Antibody binding to the LigA subunit domain of a Chloroflexota dioxygenase

The binder covers a largely helical surface, where a tryptophan and several leucines lie among charged and polar side chains, with hydrophobic loop residues alongside. This surface belongs to our target, an extradiol ring-cleavage dioxygenase LigAB LigA subunit domain-containing protein from Chloroflexota. All structures and binding effects here are computed, not measured.

Target sequence: MPTRGIDELVWMALTDSAFREQLLNGHRREVLASLSLTEMEQQAVMAVKADTLEDFAGALCRPAFSMVACL

Starting antibody Fv: VH: QVQLVQSGAEVKKPGASVKVSCKAFGYTSTDYLLHWVRQAPGQGLEWVGWITPDGDITNYAQKFQGRVTMTRDTSISTAYMELSRLRSDDTAVYYCARSVFDYRGKTFFDYWGQGTMVTVSS VL: DIQMTQSPSSVSASVGDRVTIACRASQSIDSYLNWYQQRPGKAPQLLIYAASTLQSGVPSRFSGSGSGTDFTLTINSLQPEDFATYYCQQSRIMRATFGGGTKLEIK

Predicted starting complex, target first:
């Protein structure tokens, strides 16, 4: 069963406040470098415009991206 | 050794509030959420909500929205669940439990507190 | 939310019996299903996660199977310590939901 990089992203953002801040405050590309995202996943993540983790995760709450994001 | 230790039993009247604590031992990992789950006498398990390790983000089951508040004091590794406007049907054992993220992105509750009985009686 | 339905609600069995407990999800949860055992007066304990993976220390007489919406917990050669209540729980989404429980009683 393939590991979903967006699932891991959401978990890290829920549990690591520094990672969450970097993800939401203009440093997103840098924090994604440590994750195993497909090209499609990375494009989807980089396109999200959100100020909170709740809004960020909501944009990715789809079977194609992550059901973990369905907070 | 991972352990979750909860505060003692409470007896409350309808309309009051209760605050249950859950102190964590044996882990400081940022990889875990803390959940609260309750069980009325003779009934099944009912999820109440979760809170992030830093206490910044919470998520509550719809039936508890507006009545439950989950908080943390990270300086003493303790989480709290406060339930207000208590009714007799809030009588239950309240458990804290941590959720773990495994290598395939799946989650489960691997450690539970011993439970706190909250009795609401007129 | 994702609803979980367990059946039967109770079962009477003898030591040595094989027991099967069913759990159904209201929508596909892939293999994101966990099983817990709860002995009287105790907190629940994890038995199985990811539908079929035994937690460390769980005896091999326990097994889980299924995917999608239909799941089973099987106990082969029932032991006295297995008389307890069993709960399934979906972890497809973070807003956990539990089945109603199955109480396993001594016949």

Numbering runs sequentially along each chain, not by an antibody convention. Each candidate is compared with the baseline, the best design so far, which is initially the starting Fv.

1. Let's talk about heavy-chain T52F. It is predicted to hurt binding badly. In CDR-H2, the small threonine rests against target L14, whereas the phenylalanine candidate cannot be placed reliably on the target. A likely reading is that the ring needs more room than this spot offers. Threonine stays.

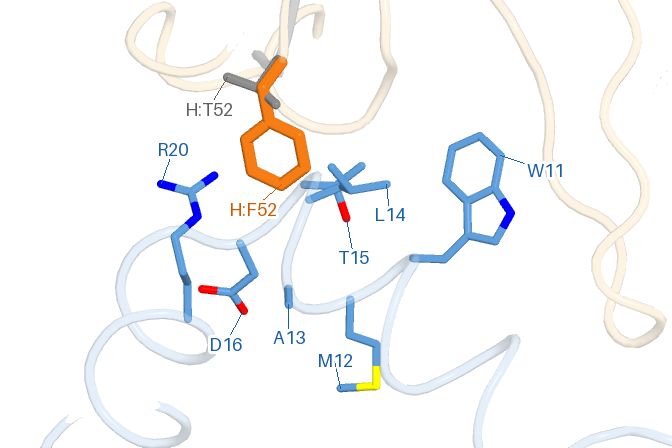
Heavy-chain T52F laid onto the baseline pose near target L14, T15 and R20, with the old side chain gray, the new one orange and target residues blue. Throughout, dashed lines are the polar contacts of just the one model drawn; a bond that most other predictions lack is treated as absent in the text.

2. With heavy-chain L33F in place, the binder is predicted to underperform the baseline. This CDR-H1 leucine lies against target W11 and L14. Phenylalanine is also hydrophobic, but its broad, flat ring may fit them less well. The candidate's binding geometry is uncertain, and we keep leucine.

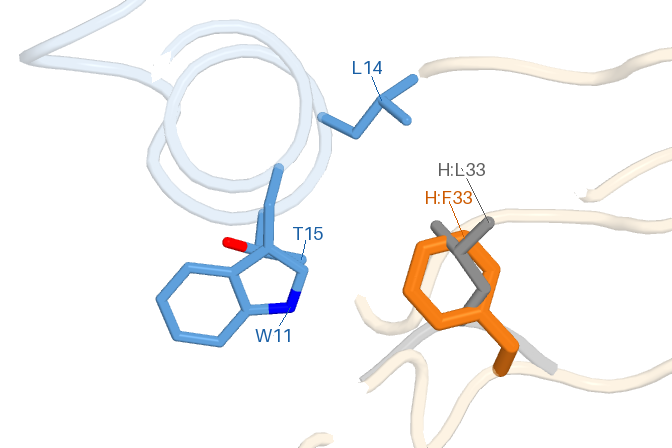
Heavy-chain L33F beside target W11, L14 and T15.

3. Heavy-chain F101S gives a large loss in predicted affinity. The CDR-H3 phenylalanine spans target D7, E8 and W11. No dependable arrangement emerges with serine, which is presumably too small and polar to cover that stretch of helix. The edit is dropped.

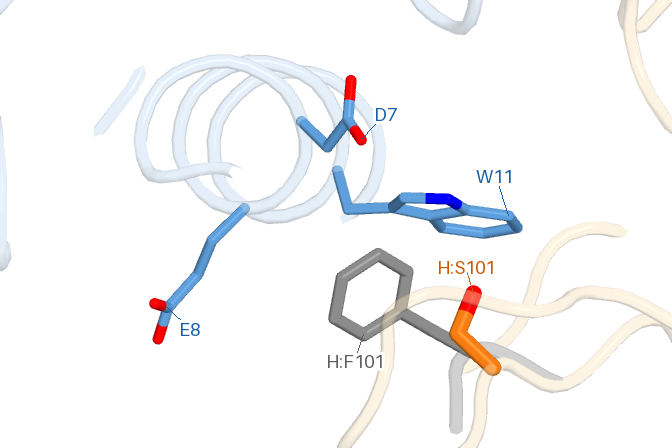
Heavy-chain F101S laid onto the baseline pose, with target D7, E8 and W11.

4. Light-chain I93V+R95L is expected to impair binding. In CDR-L3, the isoleucine meets target M67 and the arginine meets target L71. Both replacements are shorter and may not reach those loop residues, but the modelled complex is too uncertain to tell. We cannot blame either edit alone, and neither is kept.

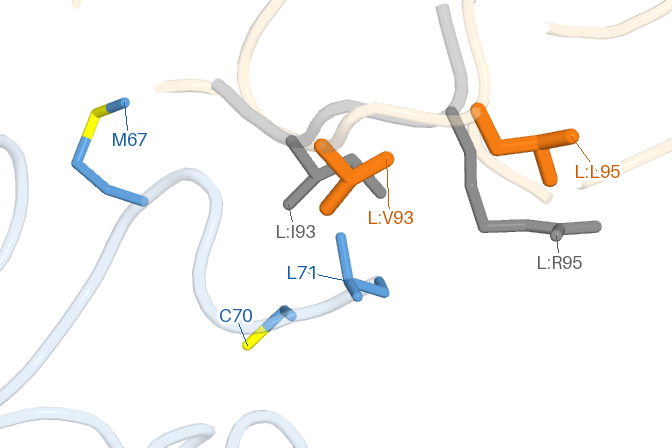
Light-chain I93V+R95L near target M67, C70 and L71.

5. Now consider heavy-chain T52V. It is expected to hurt binding greatly. Valine is about the size of threonine, with a methyl replacing the hydroxyl, so it ought to suit target L14. Yet the candidate has no convincing placement. The contacts do not explain this loss, and the baseline stands.

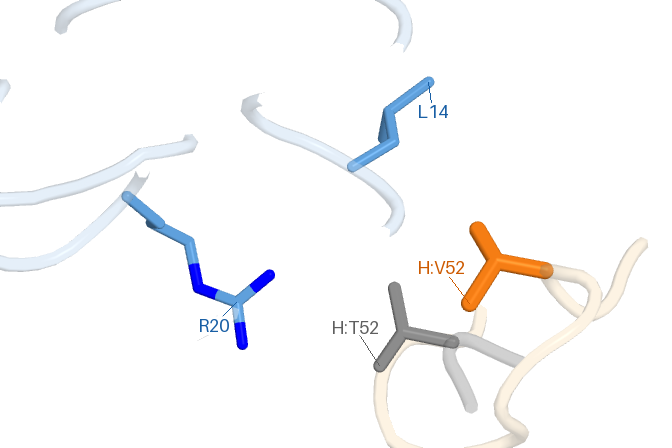
Heavy-chain T52V beside target L14 and R20.

6. With heavy-chain Y32N in place, the binder is predicted to outperform the baseline by a wide margin. The CDR-H1 tyrosine only grazes target T15, and asparagine only grazes target W11 and T15, so direct contact explains little. Perhaps removing the bulky ring lets the loop settle against the helix. This candidate becomes the baseline.

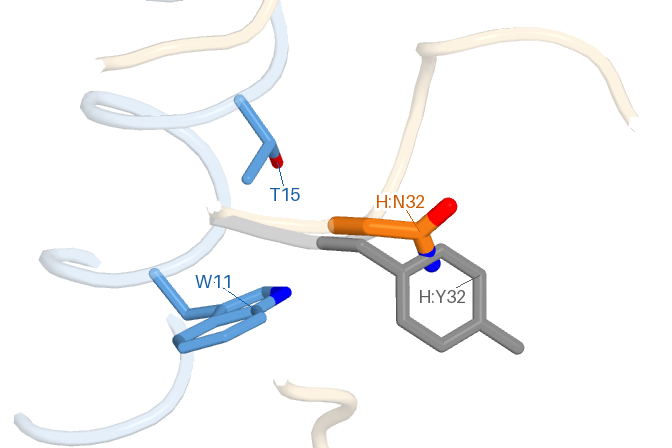
Heavy-chain Y32N near target W11 and T15.

7. Light-chain I93S leaves predicted affinity about level. In the current baseline, the isoleucine leans on target C70, while serine just brushes target M67 and C70. Losing this hydrophobic contact costs little, which suggests that it is peripheral. With no gain on offer, isoleucine stays.

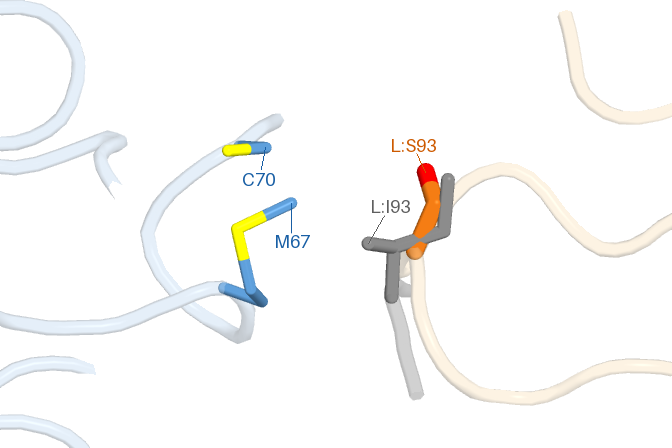
Light-chain I93S beside target M67 and C70.

8. Heavy-chain D31T+L33Y is predicted to impair binding severely. In CDR-H1, the aspartate's backbone hydrogen-bonds to target W11, and the leucine sits against target W11 and L14. The new contacts cannot be assigned with confidence. Crowding by tyrosine would agree with candidate 2, though the threonine may also contribute. Both edits are discarded.

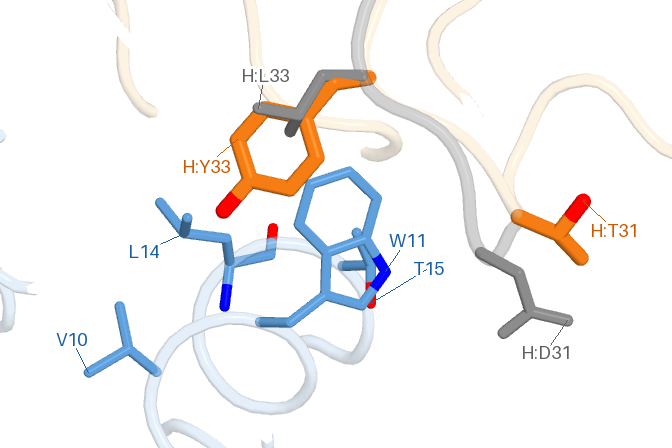
Heavy-chain D31T+L33Y laid onto the baseline pose, with target V10, W11, L14 and T15.

9. Let's talk about heavy-chain T52V on the current baseline. It is predicted to leave binding essentially unchanged. Valine rests on target L14 just as threonine does, so the hydroxyl seems dispensable here. Only heavy-chain Y32N separates this from candidate 5, showing that an edit's computed effect can depend on its background. We retain threonine.

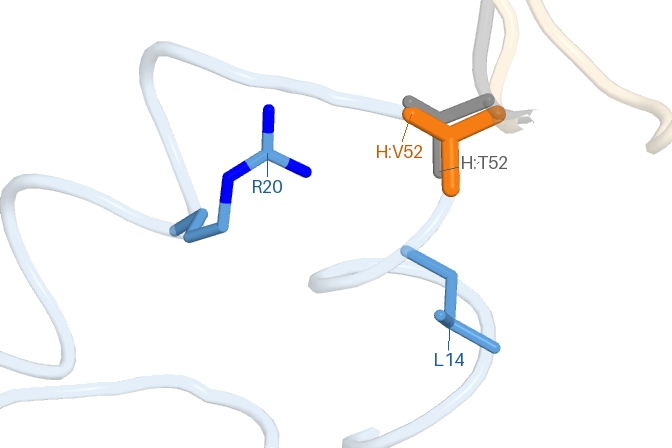
Heavy-chain T52V with target L14 and R20.

10. With heavy-chain N32Q+P53S in place, the binder is predicted to fall far below the baseline. Glutamine skims target W11 and T15 as asparagine does. In CDR-H2, however, proline's contact with target T15 disappears, and serine finds no stable partner. Heavy-chain L33 also loses target L14. Giving up proline's rigidity and packing is a plausible cause, but the two edits are not separated. Neither carries forward.

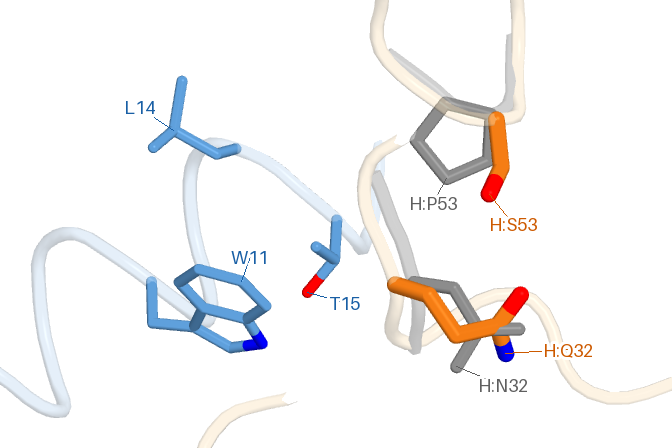
Heavy-chain N32Q+P53S near target W11, L14 and T15.

11. Heavy-chain I57R brings a steep loss in predicted affinity. This CDR-H2 isoleucine nestles against target R20 and L53. With arginine, the binder's position becomes uncertain. A long, positive side chain may both spoil the nonpolar fit and repel target R20. We keep isoleucine.

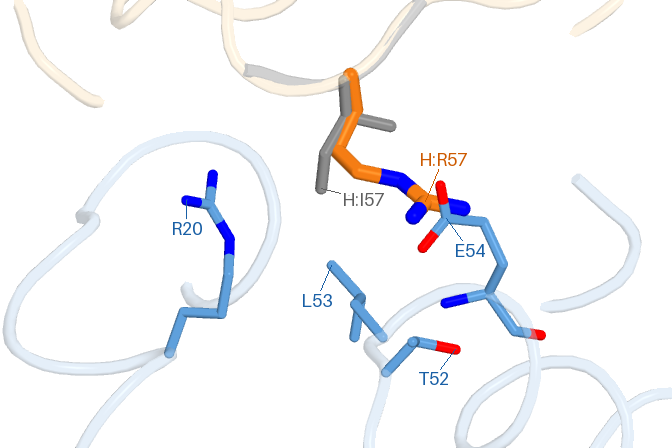
Heavy-chain I57R laid onto the baseline pose, with target R20, L53 and E54.

12. Heavy-chain D31G is predicted to improve binding. Glycine preserves the backbone hydrogen bond to target W11 and adds a backbone-to-backbone bond with target T15. Nearby, heavy-chain T30 gains target D16, heavy-chain L33 trades target L14 for T15, and heavy-chain I57 reaches target E54. Glycine's conformational freedom may let CDR-H1 approach more closely. The edit joins heavy-chain Y32N in the baseline.

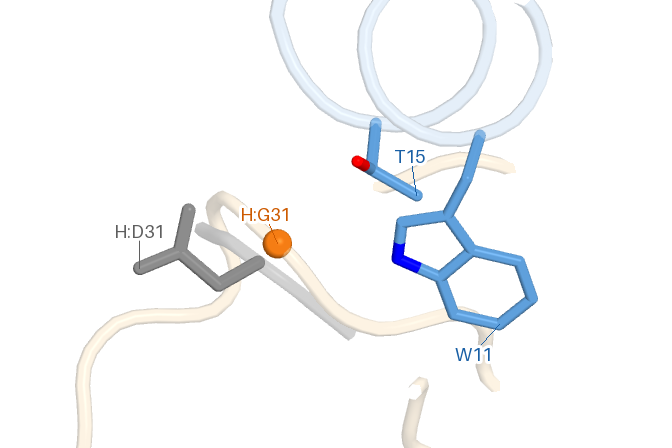
Heavy-chain D31G beside target W11 and T15.

13. Next take heavy-chain N32Y, which restores the starting residue. It is predicted to hurt binding. Both side chains make only glancing contact with target W11 and T15, so the contacts offer no explanation. The direction agrees with candidate 6, suggesting that this loop accommodates a large ring poorly. The baseline is unchanged.

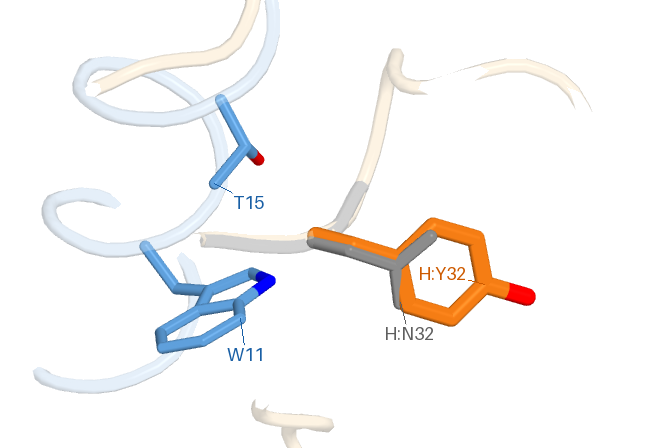
Heavy-chain N32Y near target W11 and T15.

14. With heavy-chain N32V+T107R in place, the binder is expected to outperform the baseline. Valine, like asparagine, hardly engages target W11 and T15. In CDR-H3, arginine keeps threonine's contact with target W11 and extends to target V68, while light-chain M94 loses contact with target L14. Arginine's long aliphatic stem may supply useful packing, but the credit belongs to the pair. Both edits enter the baseline.

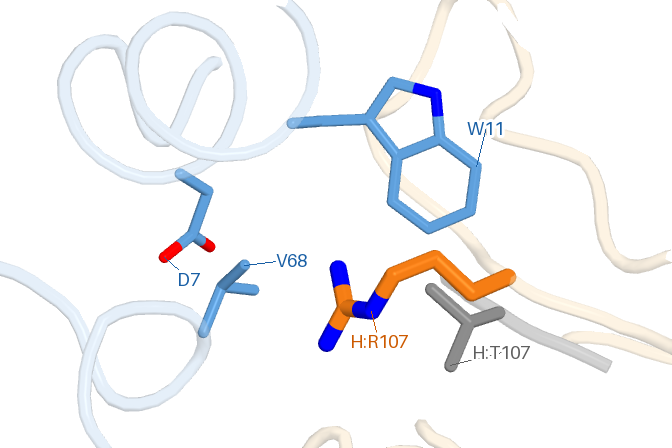
Heavy-chain T107R with target D7, W11 and V68.

15. Heavy-chain D54E+S99I yields a loss in predicted affinity. The CDR-H2 aspartate lies against target S17 and forms a salt bridge with target R20; glutamate hydrogen-bonds to that serine but gives up the bridge. In CDR-H3, isoleucine presses on target W11, which the original serine scarcely reaches. Heavy-chain F101 exchanges target E8 for T3 and V68, the backbone of heavy-chain D102 hydrogen-bonds to target T3, and heavy-chain R107 loses target W11. The new contacts apparently fail to repay those lost, and neither edit is kept.

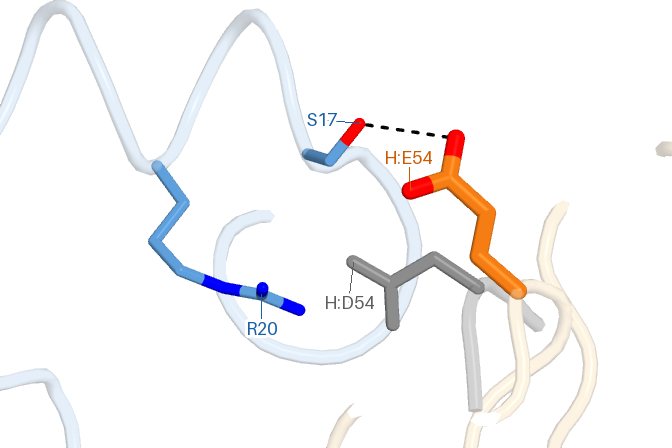
Heavy-chain D54E beside target S17 and R20.

16. Heavy-chain I57D is expected to impair binding sharply. Isoleucine contacts target R20, L53 and E54, whereas aspartate gives no trustworthy bound structure. Since arginine also fares badly here, we infer that nonpolar packing matters more than pairing with either neighbouring charge. Isoleucine stays.

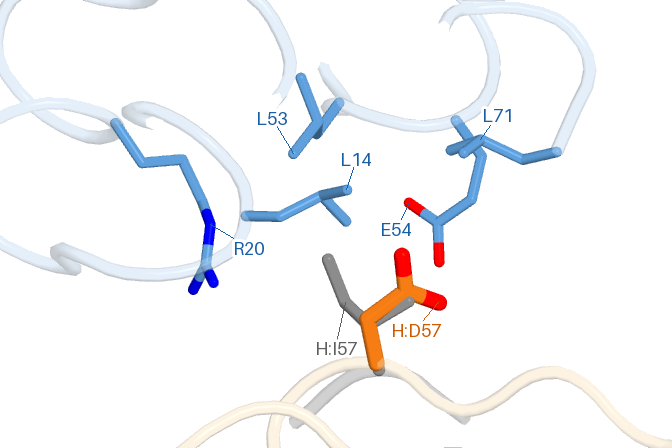
Heavy-chain I57D laid onto the baseline pose, with target R20, L53 and E54.

The best design overall is candidate 14, which carries heavy-chain D31G+Y32V+T107R relative to the start. It is predicted to bind far better than the starting Fv, and its interface is modelled with confidence.

Final sequence: VH: QVQLVQSGAEVKKPGASVKVSCKAFGYTSTGVLLHWVRQAPGQGLEWVGWITPDGDITNYAQKFQGRVTMTRDTSISTAYMELSRLRSDDTAVYYCARSVFDYRGKRFFDYWGQGTMVTVSS VL: DIQMTQSPSSVSASVGDRVTIACRASQSIDSYLNWYQQRPGKAPQLLIYAASTLQSGVPSRFSGSGSGTDFTLTINSLQPEDFATYYCQQSRIMRATFGGGTKLEIK

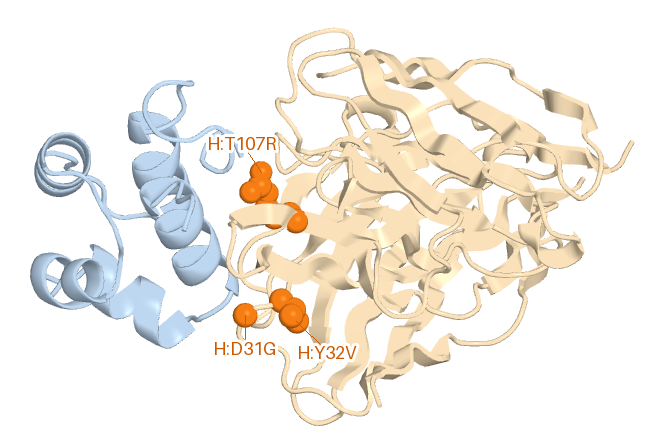
The whole final complex, with the target pale blue, the binder pale orange and side chains that differ from the start as orange spheres.

What does this target want from a binder? The predictions favor close packing around target W11, with an aromatic ring at heavy-chain 101 and leucine at heavy-chain 33, joined in the model by light-chain M94. In CDR-H1, they favor glycine at heavy-chain 31 for backbone hydrogen bonding and a compact residue at heavy-chain 32: asparagine, or valine when paired with the long arginine at heavy-chain 107. In CDR-H2, they favor a small side chain at heavy-chain 52 against target L14 and a hydrophobic one at heavy-chain 57 against target R20 and L53. Heavy-chain P53 and the salt-bridging heavy-chain D54 look worth preserving, although that evidence comes from paired edits. Light-chain 93 appears more tolerant. The predictions argue against aromatic rings at heavy-chain 32, 33 and 52, a charge of either sign at heavy-chain 57, and a small polar residue at heavy-chain 101.